The target is a helix-hairpin-helix domain-containing protein from Pseudenhygromyxa sp. WMMC2535.

Target sequence: MDPGSLAALDQVVDVNAASAEELTSLPGIGPKRAAAIIAARPFARVDELTRVRGVGPKTLARVRARARVGVPADPAPALPPLHSRTE

Starting antibody Fv, numbered sequentially along each chain: VH: QVQLVQSGAEVKETGESLNISCKVSGNTSTVKEISWVRQMPGNGLEWMGRINPKFSKTNYRPSFQGHVTISADKSTSTAYLQWRSLKASDTAMYYCARHTWIDVDGGIEVDVLDIWGQGTMVTVSS VL: EIVMTQSPLTLPVTPGAPASISCRSSQSLLYSDGLNYLDWYLQKPGQSPQLLIYLASNRFSGVPDRFSGSGSGTDFTLKISRVEAEDVGVYYCMQDLKGADFGQGTRLEIK

Predicted starting complex, target first:
């Protein structure tokens, strides 16, 4: 039945819509990184998570199996993005 | 082994345009961002801005916003610093530098400016 | 923009003696991850800058252990336990928390 894979052992997390608590279910994503992810929304693709301070290629590789961009049905609204300003 | 090789010295006049380059040789996957740093004669280092070529995102020091353009061409692994109209006060040495990822304790990944280009001297006469 | 203030601006040192350079920031560089986003660079005469210390206290690869960094928040120090002739140059601190800002530099001279 599940057309997905065993890699989806937990819920898939939409990085644009998930709550802070749901984001912390991703490997290497603690409460502080989860808040930073919310503040940096929106993301055009999962790779763009590396814009978040402390998130690099190794963290990205760990979350990729359970992280998605762009789609739906998150009961919590995303916070407005806090992109880096010109400084 | 990554190297940043900059274009040669420039002697220009006020009001001319200029485009100087910073070519990344070696493994470009290690480049998070490229920064440009100015050093006016006899003075210290001044960060001008940076570009993330993967996402085409730039961040400028406010005093340089609108005065210069930072860009990159992924197909040639080259970053650029451009002026539409040079001023005498643009006379300086210009460095490019690579931001690369470093792992730190706690699974945190940060970036540092670890490899610098050789510099491009720009002289602007009035 | 974060103002970075170094002292002293010129530091004459006898070979073999210790040296200490102060860097102060107008805002805390301590981020919520517990790290201080403060780096140290050396520019030797006629050369490009080179990284010495990152995140306040971590020596970059290849940097001699006579260099050490310390501090947190707004006050940071670079120390050289025994200055050598090759250490001559201008030392810069740099914040990398919000854009980037360099200190004005400390010129280390052998005397």

All structures and binding effects here are inferred by computation, and none has been observed experimentally.

## Round 1: heavy-chain E109G

Heavy-chain Glu109, in CDR-H3, hydrogen-bonds to the target backbone at Gly54, Gly56, Lys58 and Thr59, and to the Thr59 side chain. Replacing it with glycine is predicted to be strongly deleterious, and no reliable pose emerges. The carboxylate probably caps the target helix that begins at Pro57, where exposed backbone NH groups need an acceptor.

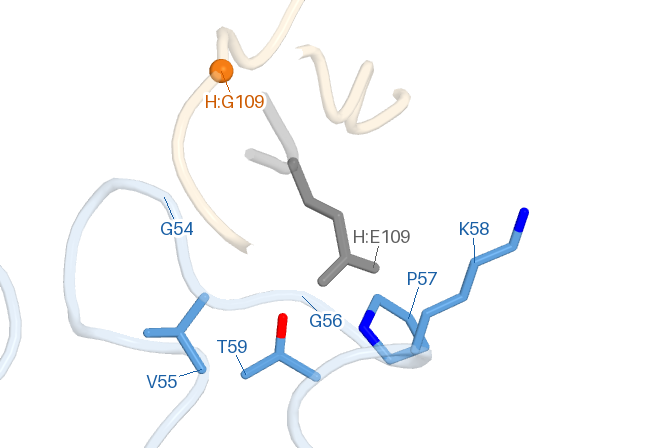
Heavy-chain E109G, laid onto the earlier pose by target Gly54 to Thr59, with the old side chain gray, the new orange and the target blue. Each close-up shows one of several predicted models, with close polar atoms joined by dashes; only those that persist from model to model count as bonds in the text.

## Round 2: light-chain Y31Q

Light-chain Tyr31, in CDR-L1, lies against target Arg53. The variant ranks lower than the working design, still the starting antibody. Glutamine keeps no steady contact, suggesting that a flat ring supports arginine better than a flexible amide does.

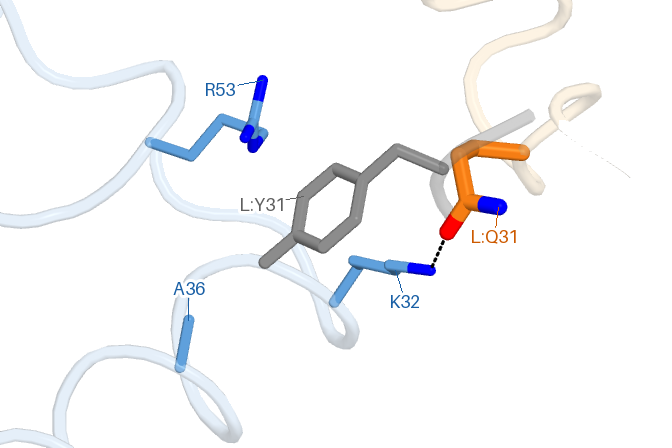
Light-chain Y31Q with target Lys32, Ala36 and Arg53.

## Round 3: heavy-chain E109S, light-chain S32E

Heavy-chain Glu109 changes again, along with light-chain Ser32, which touches and hydrogen-bonds to target Lys32. The calculation strongly disfavors the pair and cannot place the antibody with confidence. Losing the glutamate could explain this alone, so S32E remains unjudged.

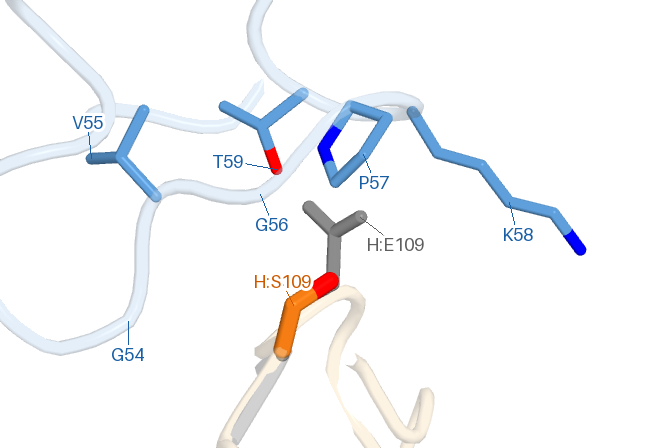
Heavy-chain E109S with target Gly54 to Thr59.

## Round 4: heavy-chain W101F/E109K, light-chain A100G

Heavy-chain Trp101 covers target Thr50, Val55, Gly56 and Pro57, next to the Glu109 site, while light-chain Ala100 has no lasting contact. Predicted binding diminishes sharply, and the pose is uncertain. Lysine puts positive charge where an acid seems needed, though the replacements cannot be separated.

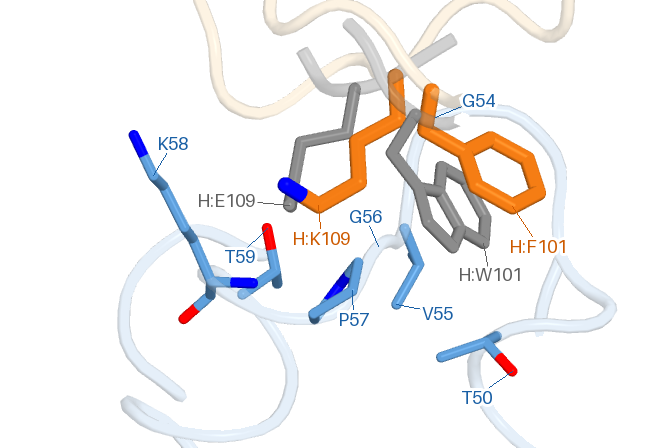
Heavy-chain W101F/E109K, laid onto the earlier pose by target Thr50 and Gly54 to Thr59.

## Round 5: heavy-chain F55M/E109N

Heavy-chain Phe55, in CDR-H2, rests on target Asp47 and Glu48, and Glu109 holds the backbone around target Gly56. This pair ranks far lower, again without a dependable pose. Asparagine is shorter than glutamate and uncharged, so it probably cannot take over the cap. The methionine's effect is unknown.

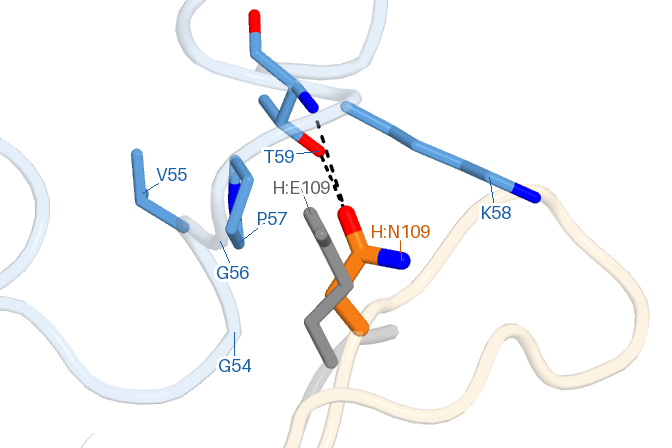
Heavy-chain E109N with target Gly54 to Thr59.

## Round 6: heavy-chain K32S

Heavy-chain Lys32, in CDR-H1, only grazes target Thr50. Serine is predicted to be deleterious and leaves the pose unsettled. So faint a contact does not explain the loss.

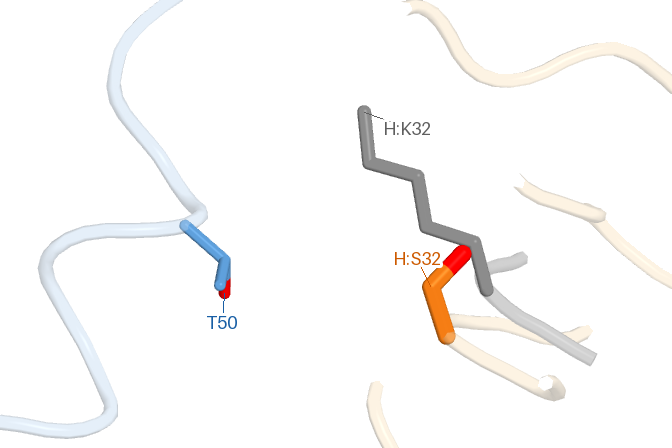
Heavy-chain K32S with target Thr50.

## Round 7: light-chain S32D/D33Y/L97Q

On the light chain, Ser32 touches target Lys32, Asp33 has no steady partner, and Leu97 hydrogen-bonds through its backbone to target Arg53. The combination is predicted to boost binding and becomes the working design.

Light-chain Asp32 now hydrogen-bonds to the backbone of target Gly30, Lys32 and Arg33 and forms a salt bridge with Arg33. This looks like another acidic helix cap. Light-chain Tyr33 settles against target Gly28 and Arg33, while Gln97 merely brushes Arg53. The pose shifts: heavy-chain Asp111 gains a salt bridge to target Arg53, and heavy-chain Lys54 and Lys57 lose theirs to target Asp47 and Glu48. The new cap is a plausible contributor, but the credit belongs to the set.

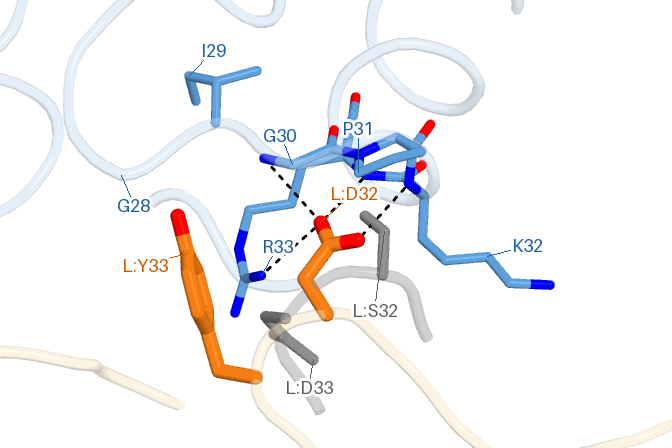
Light-chain S32D/D33Y by target Gly28 to Arg33, with the old binder laid onto the new pose.

## Round 8: heavy-chain D103Y/G107E

In CDR-H3, Asp103 forms a salt bridge with target Lys58, and the Gly107 backbone hydrogen-bonds to target Arg62. The result ranks far lower, with no trustworthy pose. Either the lost charge pair or a loop that needs glycine's flexibility could be responsible.

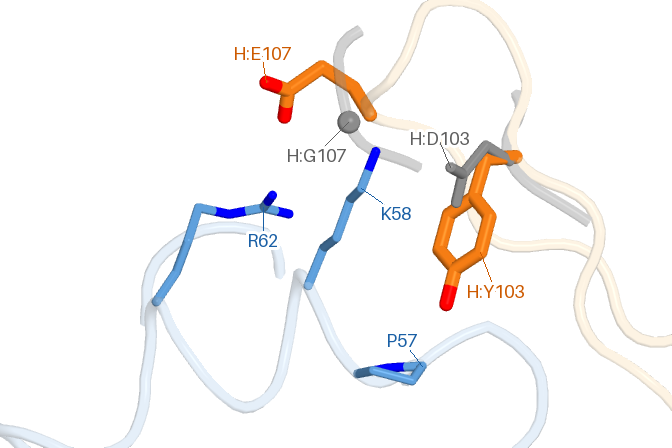
Heavy-chain D103Y/G107E, laid onto the earlier pose by target Pro57, Lys58 and Arg62.

## Round 9: heavy-chain F55Y

Heavy-chain Phe55 now contacts target Asp47, Glu48 and Arg51. Tyrosine is predicted to be neutral and is not kept. It still rests on Glu48 and Arg51 and adds a hydrogen bond to the Asp47 backbone, which may be worth little more than the bond to water it displaces.

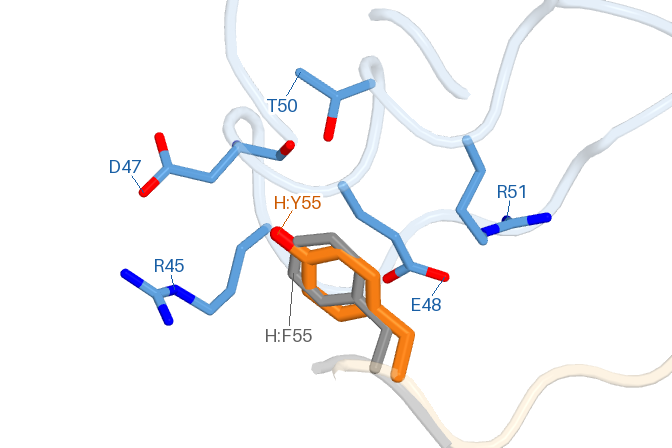
Heavy-chain F55Y with target Arg45, Asp47, Glu48, Thr50 and Arg51.

## Round 10: heavy-chain D111S

Heavy-chain Asp111 sits against target Arg53 and pairs with its charge. The calculation disfavors serine here. Only a backbone hydrogen bond to Arg53 is left, so the lost salt bridge and packing are the likely cost.

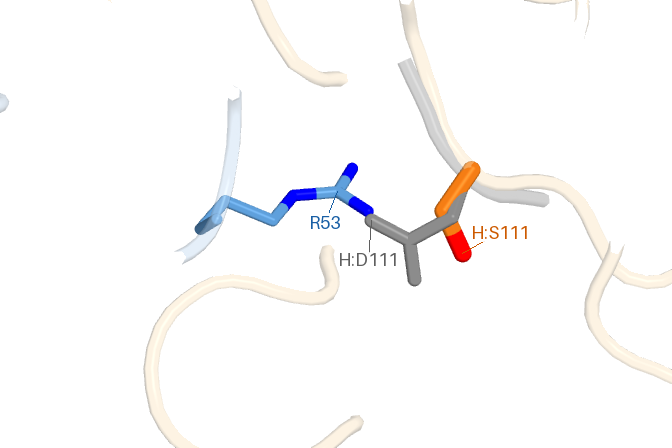
Heavy-chain D111S with target Arg53.

## Round 11: heavy-chain K57V, light-chain D32S/Y33D

Heavy-chain Lys57 leans on target Arg51. The light-chain replacements restore the starting residues where Asp32 caps the helix and Tyr33 covers target Gly28 and Arg33. Together they are predicted to diminish binding greatly.

Heavy-chain Val57 still touches Arg51, and light-chain Asp33 pairs with Arg33, but Ser32 reaches only target Lys32. The pose shifts and heavy-chain Asp111 releases target Arg53. A neighboring salt bridge apparently cannot stand in for the cap and ring.

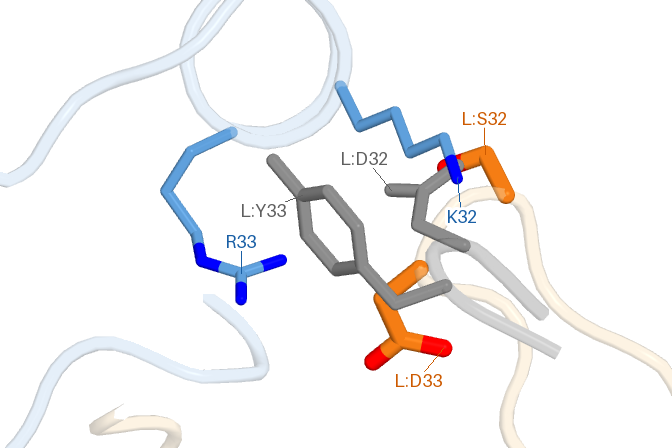
Light-chain D32S/Y33D by target Lys32 and Arg33, with the old binder laid onto the new pose.

## Round 12: light-chain Y31L/D32G/Y37D

Light-chain Tyr31 contacts target Lys32, Arg33 and the Arg53 backbone, Asp32 supplies the cap, and Tyr37 touches Arg33 and Arg53. The variant is predicted to be strongly deleterious. Leu31 and Gly32 hardly reach the target, and a new salt bridge from Asp37 to Arg53 does not compensate. Losing both rings and the cap probably leaves CDR-L1 with little grip.

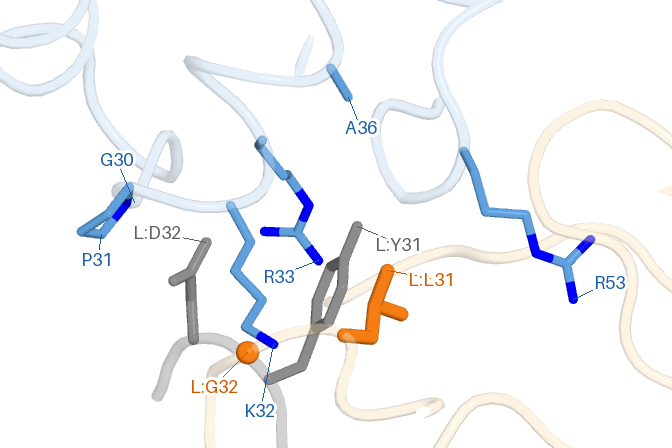
Light-chain Y31L/D32G with target Gly30 to Arg33, Ala36 and Arg53.

## Round 13: light-chain L30A/A100P

Light-chain Leu30 skims target Lys32, and Ala100, in CDR-L3, has no steady contact. This pair ranks higher and is carried forward as the working design. Neither position gains a contact, although heavy-chain Lys32 now packs against target Arg51 and light-chain Tyr37 loses its hydrogen bond to target Arg33. The contacts offer no clear explanation, but a change in loop shape or stiffness is possible.

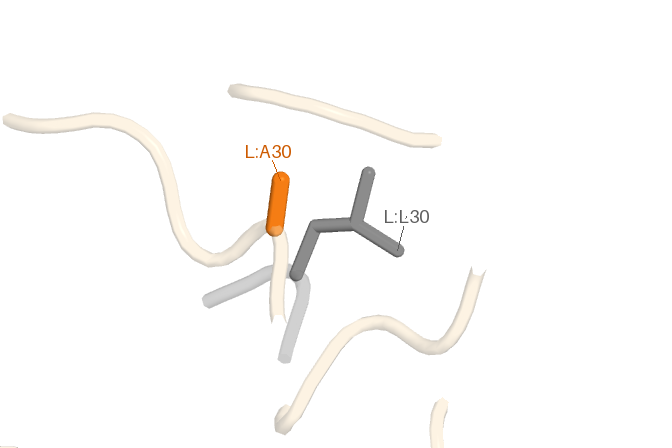
Light-chain L30A, with no target residue close enough to draw.

## Round 14: heavy-chain D111N, light-chain Y33L/D96N

Heavy-chain Asp111 and light-chain Asp96 both form salt bridges with target Arg53, while light-chain Tyr33 lies on target Gly28 and Arg33. The calculation heavily disfavors these replacements. The antibody adopts a different pose, with neither asparagine engaged and Leu33 over at target Ala61 and Arg62. Neutralizing the acids around Arg53 may remove an anchor, though the lost ring could also matter.

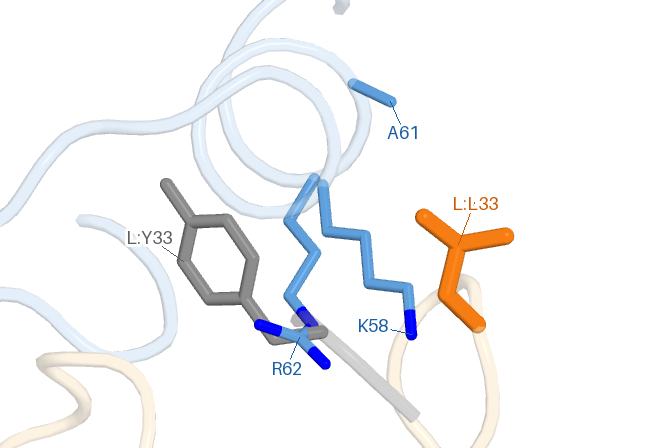
Light-chain Y33L by target Lys58, Ala61 and Arg62, with the old binder laid onto the new pose.

## Round 15: heavy-chain K32E/D103E

Heavy-chain Lys32 packs against target Arg51 and hydrogen-bonds to its backbone, and heavy-chain Asp103 pairs with target Lys58. The variant ranks lower. Glu103 preserves the salt bridge, whereas Glu32 loses contact. Given round 6, the missing lysine is the likelier cause, since glutamate cannot donate a hydrogen bond to a backbone carbonyl.

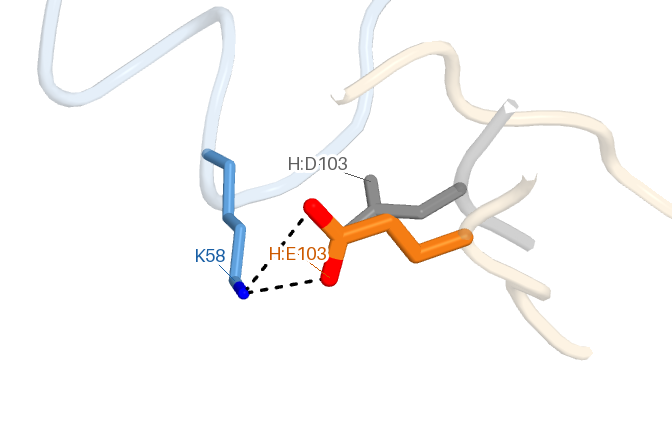
Heavy-chain D103E with target Lys58.

## Round 16: light-chain Y33D

Light-chain Tyr33, lying over target Gly28 and Arg33, now changes alone. Aspartate is predicted to diminish binding. It gains a salt bridge to Arg33 but gives up the packing, and heavy-chain Glu109 loses its bond to the target Gly56 backbone. With light-chain Asp32 already serving Arg33, a ring seems more useful than another acid.

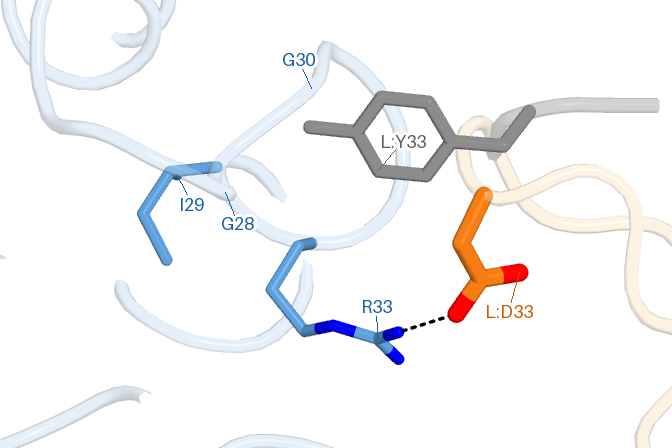
Light-chain Y33D with target Gly28, Ile29, Gly30 and Arg33.

## Round 17: heavy-chain R50Y

Heavy-chain Arg50 sits near the like charge of target Arg53. Tyrosine leaves the ranking essentially unchanged, so arginine stays. The ring scarcely touches Arg53. Heavy-chain Glu33 gains a salt bridge to that residue, but heavy-chain Asp111 and light-chain Asp96 each give up some contact with it, perhaps canceling the gain.

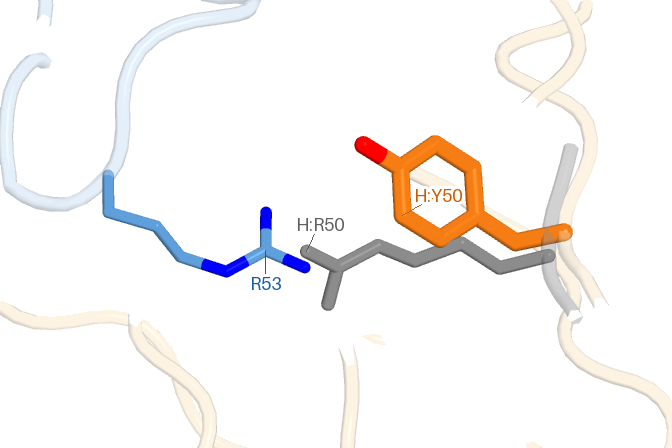
Heavy-chain R50Y with target Arg53.

## Round 18: heavy-chain L113I

Heavy-chain Leu113, in CDR-H3, makes no steady contact with the target. Isoleucine is predicted to be beneficial and joins the working design. It makes no contact either, so any effect is presumably indirect, perhaps through support of the loop.

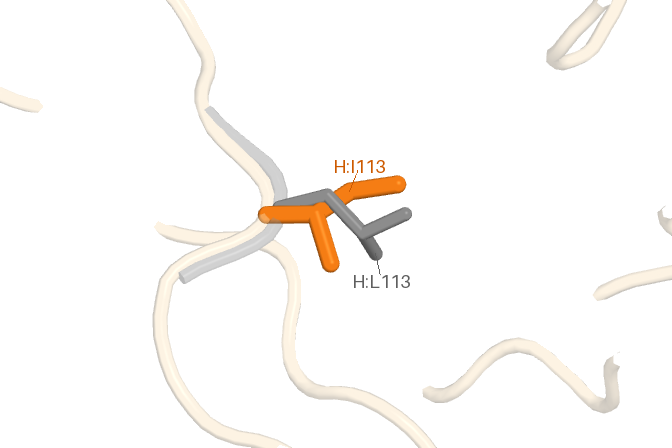
Heavy-chain L113I, with no target residue close enough to draw.

## The resulting design

The best design carries heavy-chain L113I and light-chain L30A/S32D/D33Y/L97Q/A100P. It ranks far higher than the start, and its interface is modelled with confidence.

Final sequence: VH: QVQLVQSGAEVKETGESLNISCKVSGNTSTVKEISWVRQMPGNGLEWMGRINPKFSKTNYRPSFQGHVTISADKSTSTAYLQWRSLKASDTAMYYCARHTWIDVDGGIEVDVIDIWGQGTMVTVSS VL: EIVMTQSPLTLPVTPGAPASISCRSSQSLAYDYGLNYLDWYLQKPGQSPQLLIYLASNRFSGVPDRFSGSGSGTDFTLKISRVEAEDVGVYYCMQDQKGPDFGQGTRLEIK

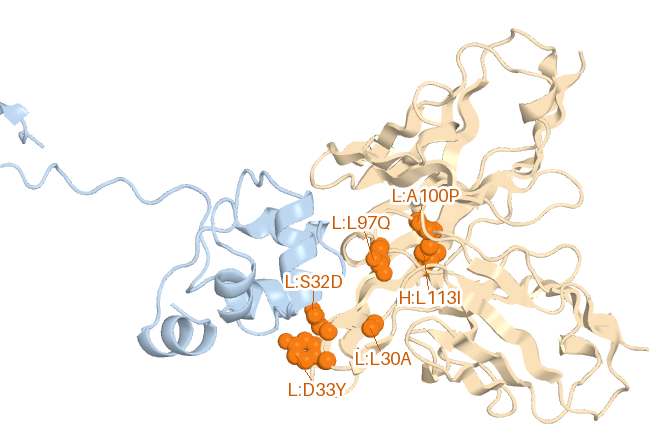
The final complex, with the target pale blue, the binder pale orange and side chains that differ from the start as orange spheres.

## What the predictions favor

Above all, the predictions favor acids at the starts of two target helices: heavy-chain Glu109 at Gly56 to Thr59, and light-chain Asp32 at Gly30 to Arg33. Every variant that removes either from the working design ranks far lower, although only Glu109 is changed alone. Acids also appear to suit target Arg53 (heavy-chain Asp111 and light-chain Asp96) and Lys58 (heavy-chain Asp103).

Around these, the calculation favors aromatic rings at light-chain Tyr31, by target Lys32, Arg33 and Arg53, and at light-chain Tyr33, over target Gly28. Heavy-chain Lys32 is worth keeping by target Arg51, and heavy-chain position 55 accepts phenylalanine or tyrosine. Heavy-chain Trp101 covers target Gly56 and Pro57 but is never tested alone. Away from the contacts, small loop replacements can help for unclear reasons.

The predictions argue against shortening or neutralizing the capping acids, trading rings for extra salt bridges, and adding negative charge indiscriminately just because this face of the target is basic.